Fitting a minibinder to a charged face of a cyanobacterial N-acetyltransferase

A surface that mixes arginines and acidic groups with aromatic and aliphatic side chains poses a double problem: a binder must cover the nonpolar patches while compensating the charges that it shields from water. Such a surface, spread over the strands and loops of an N-acetyltransferase from Cyanophyceae, was the target for a helical minibinder of 87 residues. All structures and outcomes described here were predicted by computation, and none was measured.

Target sequence: MKNLTIRVVKTEPELAAMLYQRWLVLRKPLGMPRGTESDRYDGNALHVIAVNLDPAVSASQSLLQPVIGSARLRELSPGVGSIAYVAVLPGFQHQGIGSALIQHLIELAKEQSFSQLRVMARASVIRFYQRFGFVARAETVNYLGTPHRFMDLNLNG

Starting binder sequence: SMKEFFKSLDKKSKEKFIDFIIKKGKKHKDDSELQKVLKKYLVKKLGMDKELASSVAEDLSWIVEQNSNDEKEARKTLKSLIFGLNV

In silico complex, binder last:
């Protein structure tokens, strides 16, 4: 992906753009209205976004950057980080954007001195997380109408 | 395992625990405090091993977190985990 930038959300306009993209990918296809994409923990979390900044477009349209992908990292318990809301726009999937988001979150988790990361992944994408070393638990949990499994990544090393 | 543990409980105990999780999830905004309360219930009321209870409390806290604005979905997800029901 040329001109792909992964960065932490730092402004209210960026947060709003990220939440809209999260809804488009994770909630709108389920028939769920705006507001269902957020929770009470968004205010105390690290949010990362993926943007495709064409230099020609960036120079003339800097205030409204389309969010292609997003993900969230927050502390679940002492030393344990939770990854949630991993979302890539359908037209940009399978181009390494999800991998770049997860790799960036792993780097941030190490900077926060987390020893473990946790995600609850749809059963259909377990292999994606396994490539980063996440290990799936045996139990299946039905969430939002589809099977999910908790997965853990040990960061000690 | 967590699945074997919950399978050994009667229906009423599971339903009471789900109600307890939902009630405490609304009351305790701090994940660490919620996990302590859930772990205590798992160990003292239900007889779960302390090590397993710590891990299970983290899983339950995650479900409450993701559904803080949707109690109906929270209950469905908790039922799936605790009863092992397919949806």
């Amino acid at each position: 992906m040329k001109n792909l930038t992964i960065r932490v959300v730092k402004t209210e306009p960026e947060l709003a753009a990220m939440l809209y993209q999260r809804w488009l990918v994770l909630r709108k296809p389920l028939g769920m209205p705006r507001g269902t994409e957020s929770d009470r923990y968004d205010g105390n979390a690290l949010h990362v976004i993926a943007v495709n900044l064409d230099p020609a477009v960036s120079a003339s349209q800097s205030l409204l950057q389309p969010v292609i992908g997003s993900a969230r990292l927050r502390e679940l318990s002492p030393g344990v980080g939770s990854i949630a809301y991993v979302a890539v726009l359908p037209g940009f999937q399978h181009q390494g954007i999800g991998s770049a988001l997860i790799q960036h979150l792993i780097e941030l988790a190490k900077e926060q001195s987390f020893s473990q990361l946790r995600v609850m992944a749809r059963a259909s994408v377990i292999r994606f997380y396994q490539r980063f070393g996440f290990v799936a638990r045996a139990e299946t949990v039905n969430y939002l109408g589809t099977p999910h499994r908790f997965m853990d990544l040990n960061l000690n090393g | 395992s967590m699945k074997e543990f919950f399978k050994s409980l009667d229906k009423k105990s599971k339903e009471k625990f789900i109600d307890f999780i939902i009630k405490k999830g609304k009351k305790h905004k701090d994940d660490s405090e919620l996990q302590k309360v859930l772990k205590k219930y798992l160990v003292k009321k239900l007889g779960m091993d302390k090590e397993l209870a710590s891990s299970v409390a983290e899983d339950l806290s995650w479900i409450v977190e993701q559904n803080s604005n949707d109690e109906k979905e929270a209950r469905k997800t908790l039922k799936s985990l605790i009863f092992g029901l397919n949806v």

In the starting model, the binder's fourth helix set Glu58, Asp59 and Glu65 against target arginines, and Trp62 against target Met120 and Phe150. Its fifth helix lay along target residues 141 to 144. Each candidate was made from, and compared with, the best design so far, called the parent sequence. All changes were in the binder.

The first candidate combined p.Asp31Glu with p.Asn69Phe, and it ranked higher. In the third helix, Glu31 kept the salt bridge to target Arg74 and the packing against Tyr41, but not the hydrogen bond to that tyrosine. Loop residue 69 traded a hydrogen bond to the backbone of target Ser38 for nonpolar contact with Met32. Either change could have helped, and both were carried forward.

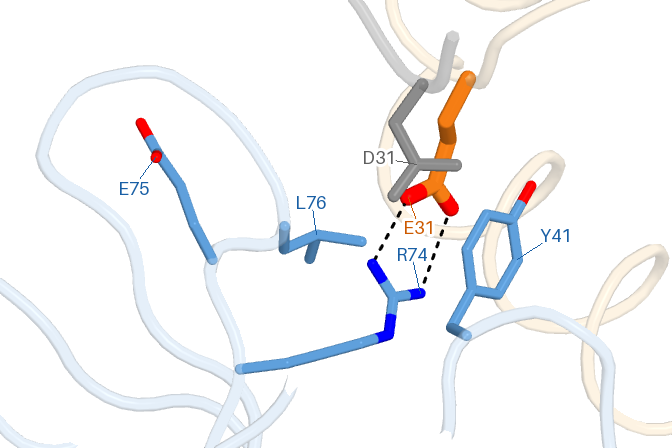
The p.Asp31Glu change beside target Tyr41, Arg74, Glu75 and Leu76, with the old side chain gray, the new one orange and target residues blue. Each close-up shows one of several predicted models, with close polar atoms joined by dashes; the text follows the consensus of the predictions, so the two can differ.

With p.Glu58Asn, predicted affinity was lower. Glu58 had lain against target Leu76, Ser77 and Arg118, forming a salt bridge with the arginine. Asparagine retained only the Leu76 contact and a hydrogen bond to Ser77, which suggested a cost to losing charge, reach or both.

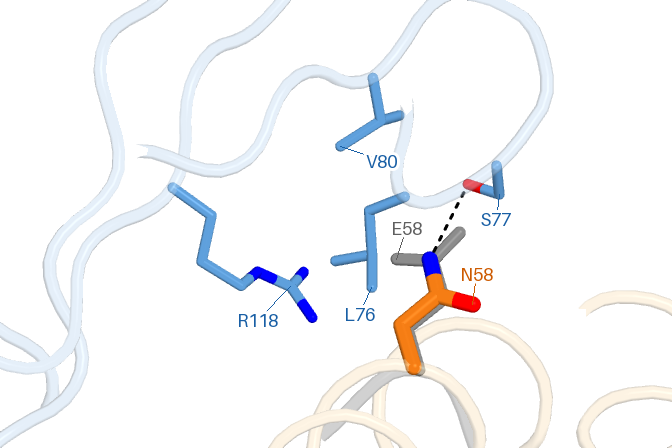
The p.Glu58Asn change near target Leu76, Ser77 and Arg118.

Together, p.Glu65Arg and p.Ser80Ala were predicted to be strongly deleterious. Glu65 had paired with target Arg72 and Arg74, while Ser80, in the fifth helix, had hydrogen-bonded to the backbone of target Asn142. The candidate could not be placed reliably, so repulsion between arginines and loss of the hydroxyl remained only possible causes.

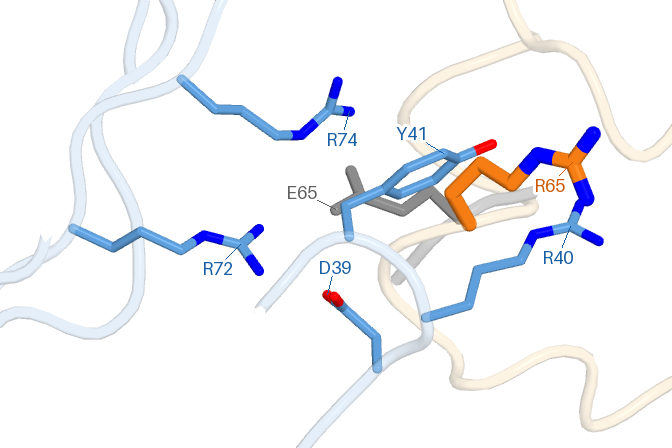
The p.Glu65Arg change, laid onto the parent's pose, near target Asp39, Arg72 and Arg74.

The candidate carrying p.Thr77Ile and p.Val87Gln ranked far lower. In the parent, Thr77 had hydrogen-bonded to the backbone of target Asn142, a residue that the terminal Val87 only grazed. An isoleucine side chain cannot make that bond, but no dependable model of the complex emerged, and neither change could be singled out.

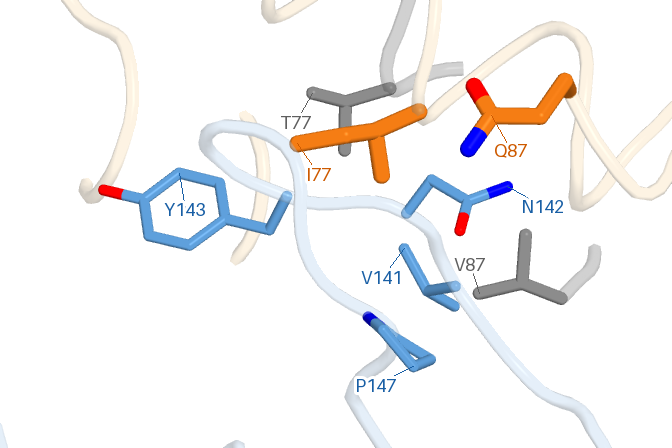
The p.Thr77Ile and p.Val87Gln changes near target Val141, Asn142 and Tyr143.

The modelled interaction became weaker with p.Gln66Ala and p.Ser68Ala. Residue 66, in the fourth helix, kept its packing and backbone hydrogen bond with target Tyr143, and loop residue 68 lost only a marginal contact with target Asp39. The cost may have been indirect, since binder Gln35 also lost its hydrogen bond to the backbone of target Leu76.

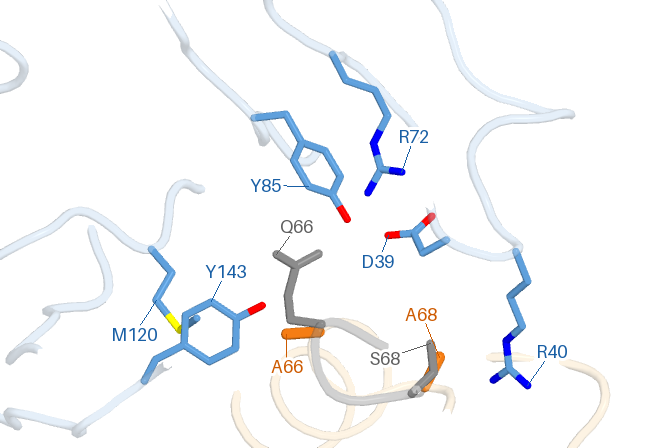
The p.Gln66Ala and p.Ser68Ala changes near target Asp39, Tyr85 and Tyr143.

Pairing p.Glu58Asp with p.Ile63Val was predicted to be neutral. The shorter acid still reached target Leu76 and Ser77 but no longer Arg118, and the smaller valine largely withdrew from target Phe150. Binder Leu81 gained contact with that ring, perhaps in compensation.

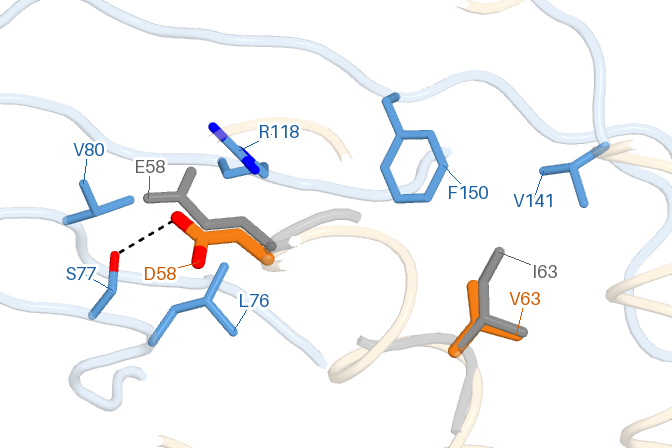
The p.Glu58Asp and p.Ile63Val changes near target Ser77, Arg118 and Phe150.

A candidate with p.Glu58Gly and p.Phe69Tyr came out behind in the prediction. Tyr69 preserved the contact with target Met32 and added Thr36, whereas Gly58 gave up the bonds to target Ser77 and Arg118. Those losses offered the readier explanation, although the tyrosine was not tested alone.

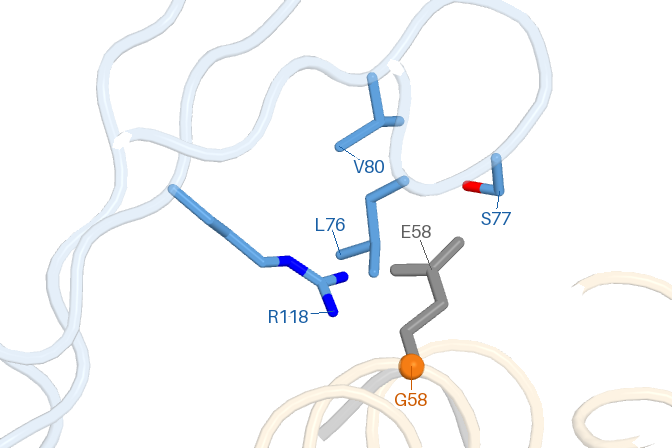
The p.Glu58Gly change near target Leu76, Ser77 and Arg118.

The single change p.Ser55Thr gave much higher predicted affinity and entered the parent sequence. Both serine and threonine made only glancing contact with target Arg118 and Arg137, so the contacts did not explain why an added methyl group on the fourth helix mattered so much.

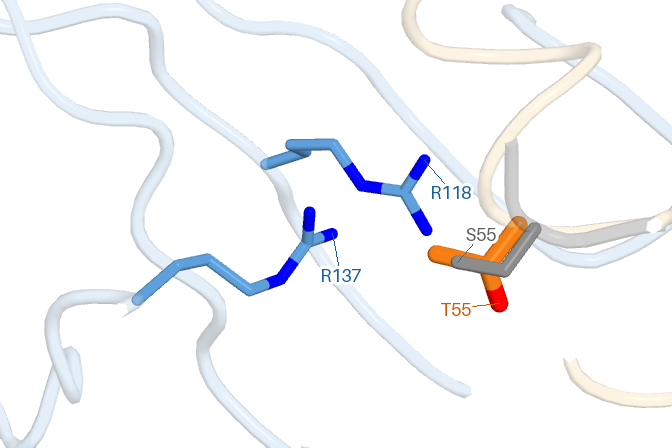
The p.Ser55Thr change beside target Arg118 and Arg137.

Introducing p.Lys29Gly and p.Ser61Met made the modelled interaction much weaker. Loop residue 29 lost its slight contact with target Arg40. In the fourth helix, Met61 settled against target Leu76, which serine had scarcely reached, while binder Gln35 and Trp62 lost their contacts with that leucine. The methionine may have displaced them, or the glycine may have loosened its loop.

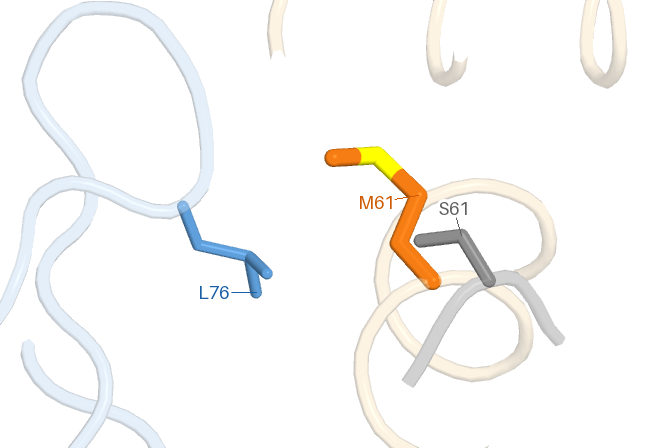
The p.Ser61Met change beside target Leu76.

The combination of p.Phe69Ala and p.Glu73Asn fell far behind in the prediction. Alanine left target Met32 without its aromatic partner, and Asn73, in the fifth helix, lost the glutamate's packing and hydrogen bond to the backbone of target Leu144. Contact with two target loops was thus reduced at once, and either loss could have mattered.

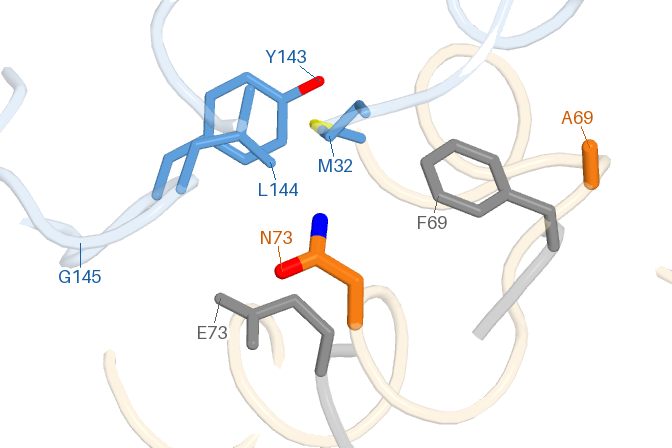
The p.Glu73Asn and p.Phe69Ala changes near target Met32, Tyr143 and Leu144.

With p.Glu31Arg and p.Glu58Pro, the design ranked lower. Arg31 found hydrogen bonds to the backbone of target Glu75 and Leu76, but put a positive charge beside Arg74, where there had been a salt bridge. Pro58 lost the polar bonds to target Ser77 and Arg118, and, lacking a backbone amide hydrogen, may also have strained its helix.

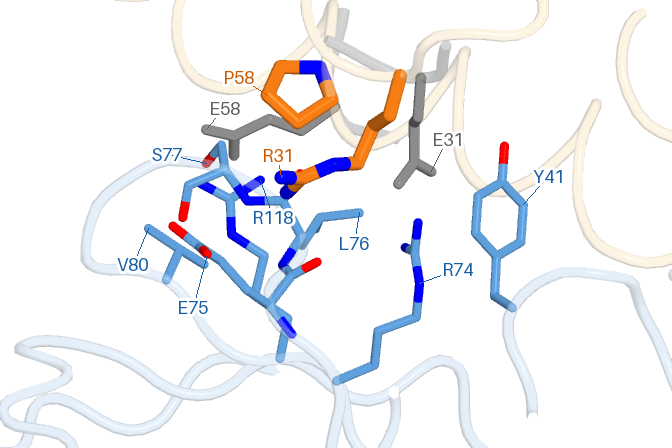
The p.Glu31Arg and p.Glu58Pro changes near target Arg74, Leu76 and Arg118.

On its own, the reversion p.Glu31Asp lowered predicted affinity sharply. Both acids rested against target Tyr41 and paired with Arg74, so no lost contact accounted for the drop. The comparison isolated a preference for glutamate in this parent, possibly because its extra methylene allowed a better salt bridge geometry.

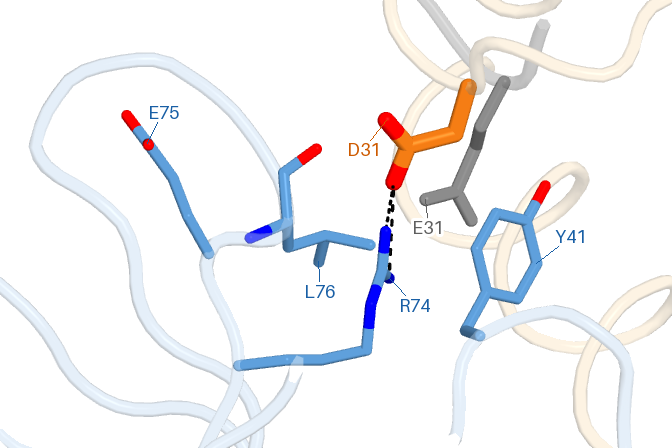
The p.Glu31Asp change near target Tyr41 and Arg74.

The charge reversal p.Lys29Glu was predicted to be deleterious. Lysine had only brushed target Arg40, and glutamate formed a backbone hydrogen bond with it but no salt bridge. Elsewhere, binder Thr77 lost contact with target Tyr143. Placing an acid near an arginine was evidently not sufficient in itself.

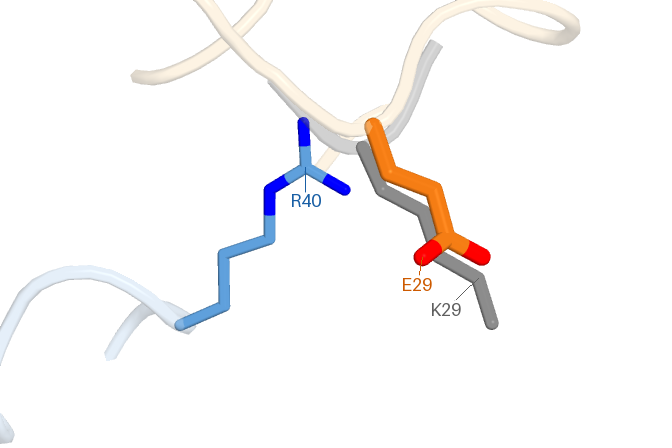
The p.Lys29Glu change beside target Arg40.

A much lower rank followed p.Met2His and p.Glu58Ala. In the first helix, histidine lay against target Glu139 as methionine had. Ala58 kept contact with target Leu76 but lost Ser77 and Arg118, consistent with the other losses of this acid, although His2 may have added to the penalty.

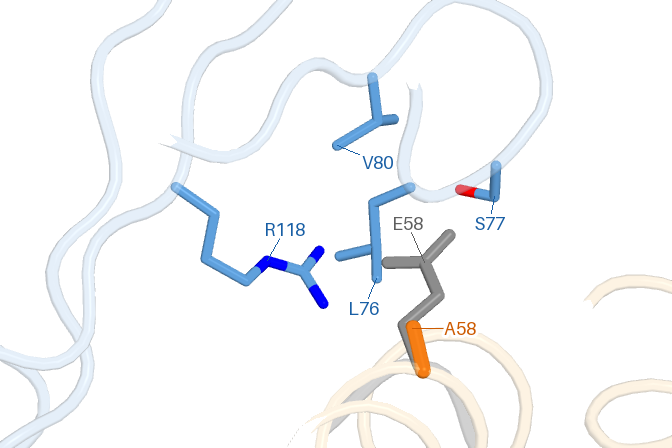
The p.Glu58Ala change near target Leu76, Ser77 and Arg118.

Predicted affinity was about the same with p.His28Ile and p.Trp62Met, and neither was retained. Loop residue 28 lost its backbone hydrogen bond to target Arg40, while binder Lys29 gained one. Met62 kept the tryptophan's contacts with target Leu76, Arg118 and Phe150 but not Ser82, Val119 or Met120, suggesting that the large ring was dispensable.

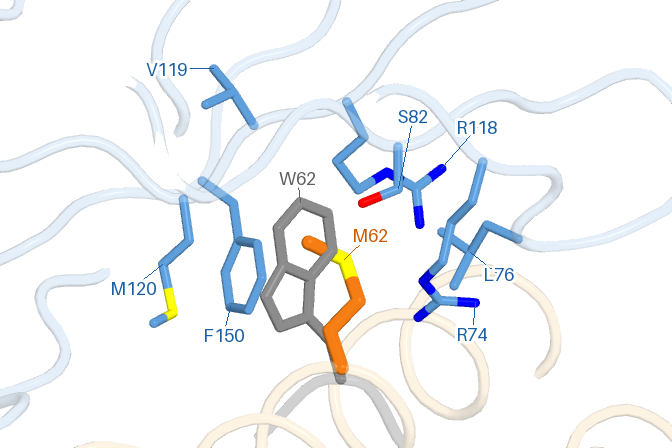
The p.Trp62Met change near target Leu76, Arg118, Met120 and Phe150.

When p.Trp62Met was joined by p.Glu65Gly, the candidate came out ahead in the prediction and became the parent sequence. Met62 again lay against target Leu76, Arg118 and Phe150. Glu65 had contacted target Tyr41 and, in the outgoing parent, paired with Arg40, but it also sat close to the acidic Asp39. Glycine hardly met any of them, and relief of that repulsion may have outweighed the lost salt bridge.

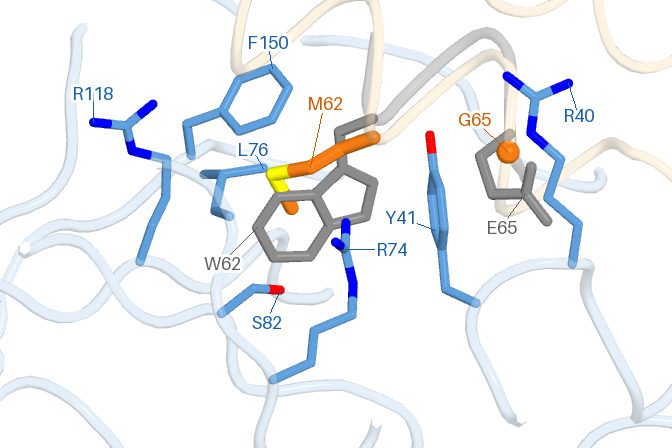
The p.Trp62Met and p.Glu65Gly changes near target Arg40, Tyr41, Leu76 and Phe150.

The changes p.Glu58Asp and p.Asn86Asp left the ranking essentially unaltered and were not kept. Asp58 again held target Leu76 and Ser77 while falling short of Arg118. Near the binder's C-terminus, residue 86 exchanged a faint contact with target Asn142 for packing against Thr140.

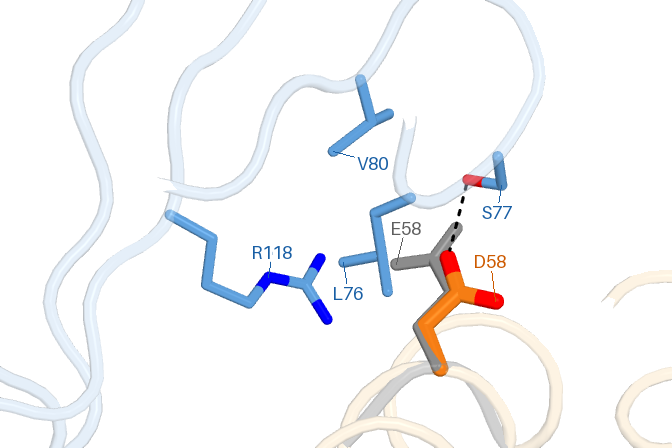
The p.Glu58Asp change near target Leu76, Ser77 and Arg118.

Combining p.Glu58Asp with p.Gly65Glu greatly weakened the modelled interaction. Here Asp58 kept the salt bridge to target Arg118. Glu65 paired with target Arg72 and Arg74 but again approached Asp39, and binder Lys3 lost its hold on target Glu139. Because Asp58 had been tolerated in two other pairings, the restored Glu65 was the likelier cause, despite its salt bridges.

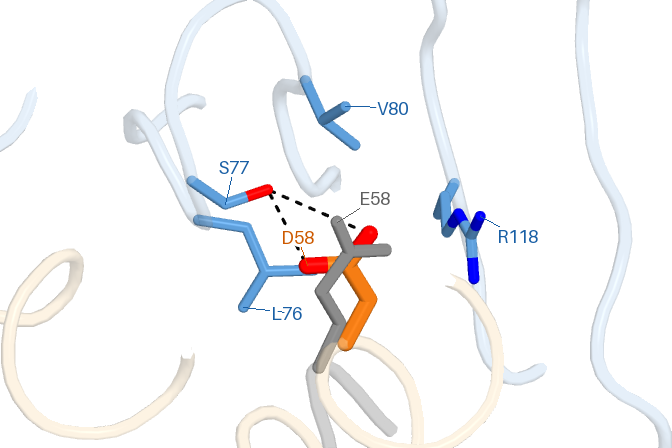
The p.Glu58Asp change near target Leu76, Ser77, Val80 and Arg118.

The best design overall carried p.Asp31Glu, p.Ser55Thr, p.Trp62Met, p.Glu65Gly and p.Asn69Phe. It ranked far higher than the starting design, and its interface was predicted with confidence.

Final binder sequence: SMKEFFKSLDKKSKEKFIDFIIKKGKKHKDESELQKVLKKYLVKKLGMDKELASTVAEDLSMIVGQNSFDEKEARKTLKSLIFGLNV

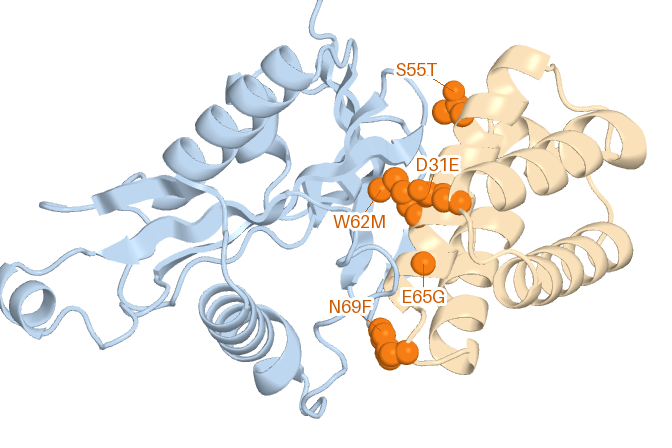
The whole final complex, with the target pale blue, the binder pale orange and the side chains that differ from the start as orange spheres.

Taken together, the predictions favored acids of suitable reach at particular binder positions: Glu31 against target Tyr41 and Arg74, and Glu58 against target Ser77 and Arg118, with aspartate apparently tolerated at 58 but not at 31. They also strongly favored Thr55, for reasons the contacts left open. Paired changes gave less direct support to a nonpolar side chain such as methionine at 62, between target Leu76 and Phe150, to glycine at 65 near target Asp39, and to phenylalanine at 69 on target Met32. The final model also had binder Asp59 paired with target Arg118 and Arg137, and binder Glu73, Thr77, Ser80 and Leu81 lining target residues 141 to 144, although none of these was varied alone.

The predictions argued against removing the acid at binder position 58 or placing glutamate at 29. With the uncertainty that attends paired changes, they also disfavored arginine at 31, either charge at 65, added bulk at 61, and loss of the fifth helix's hydrogen bonds to the target backbone.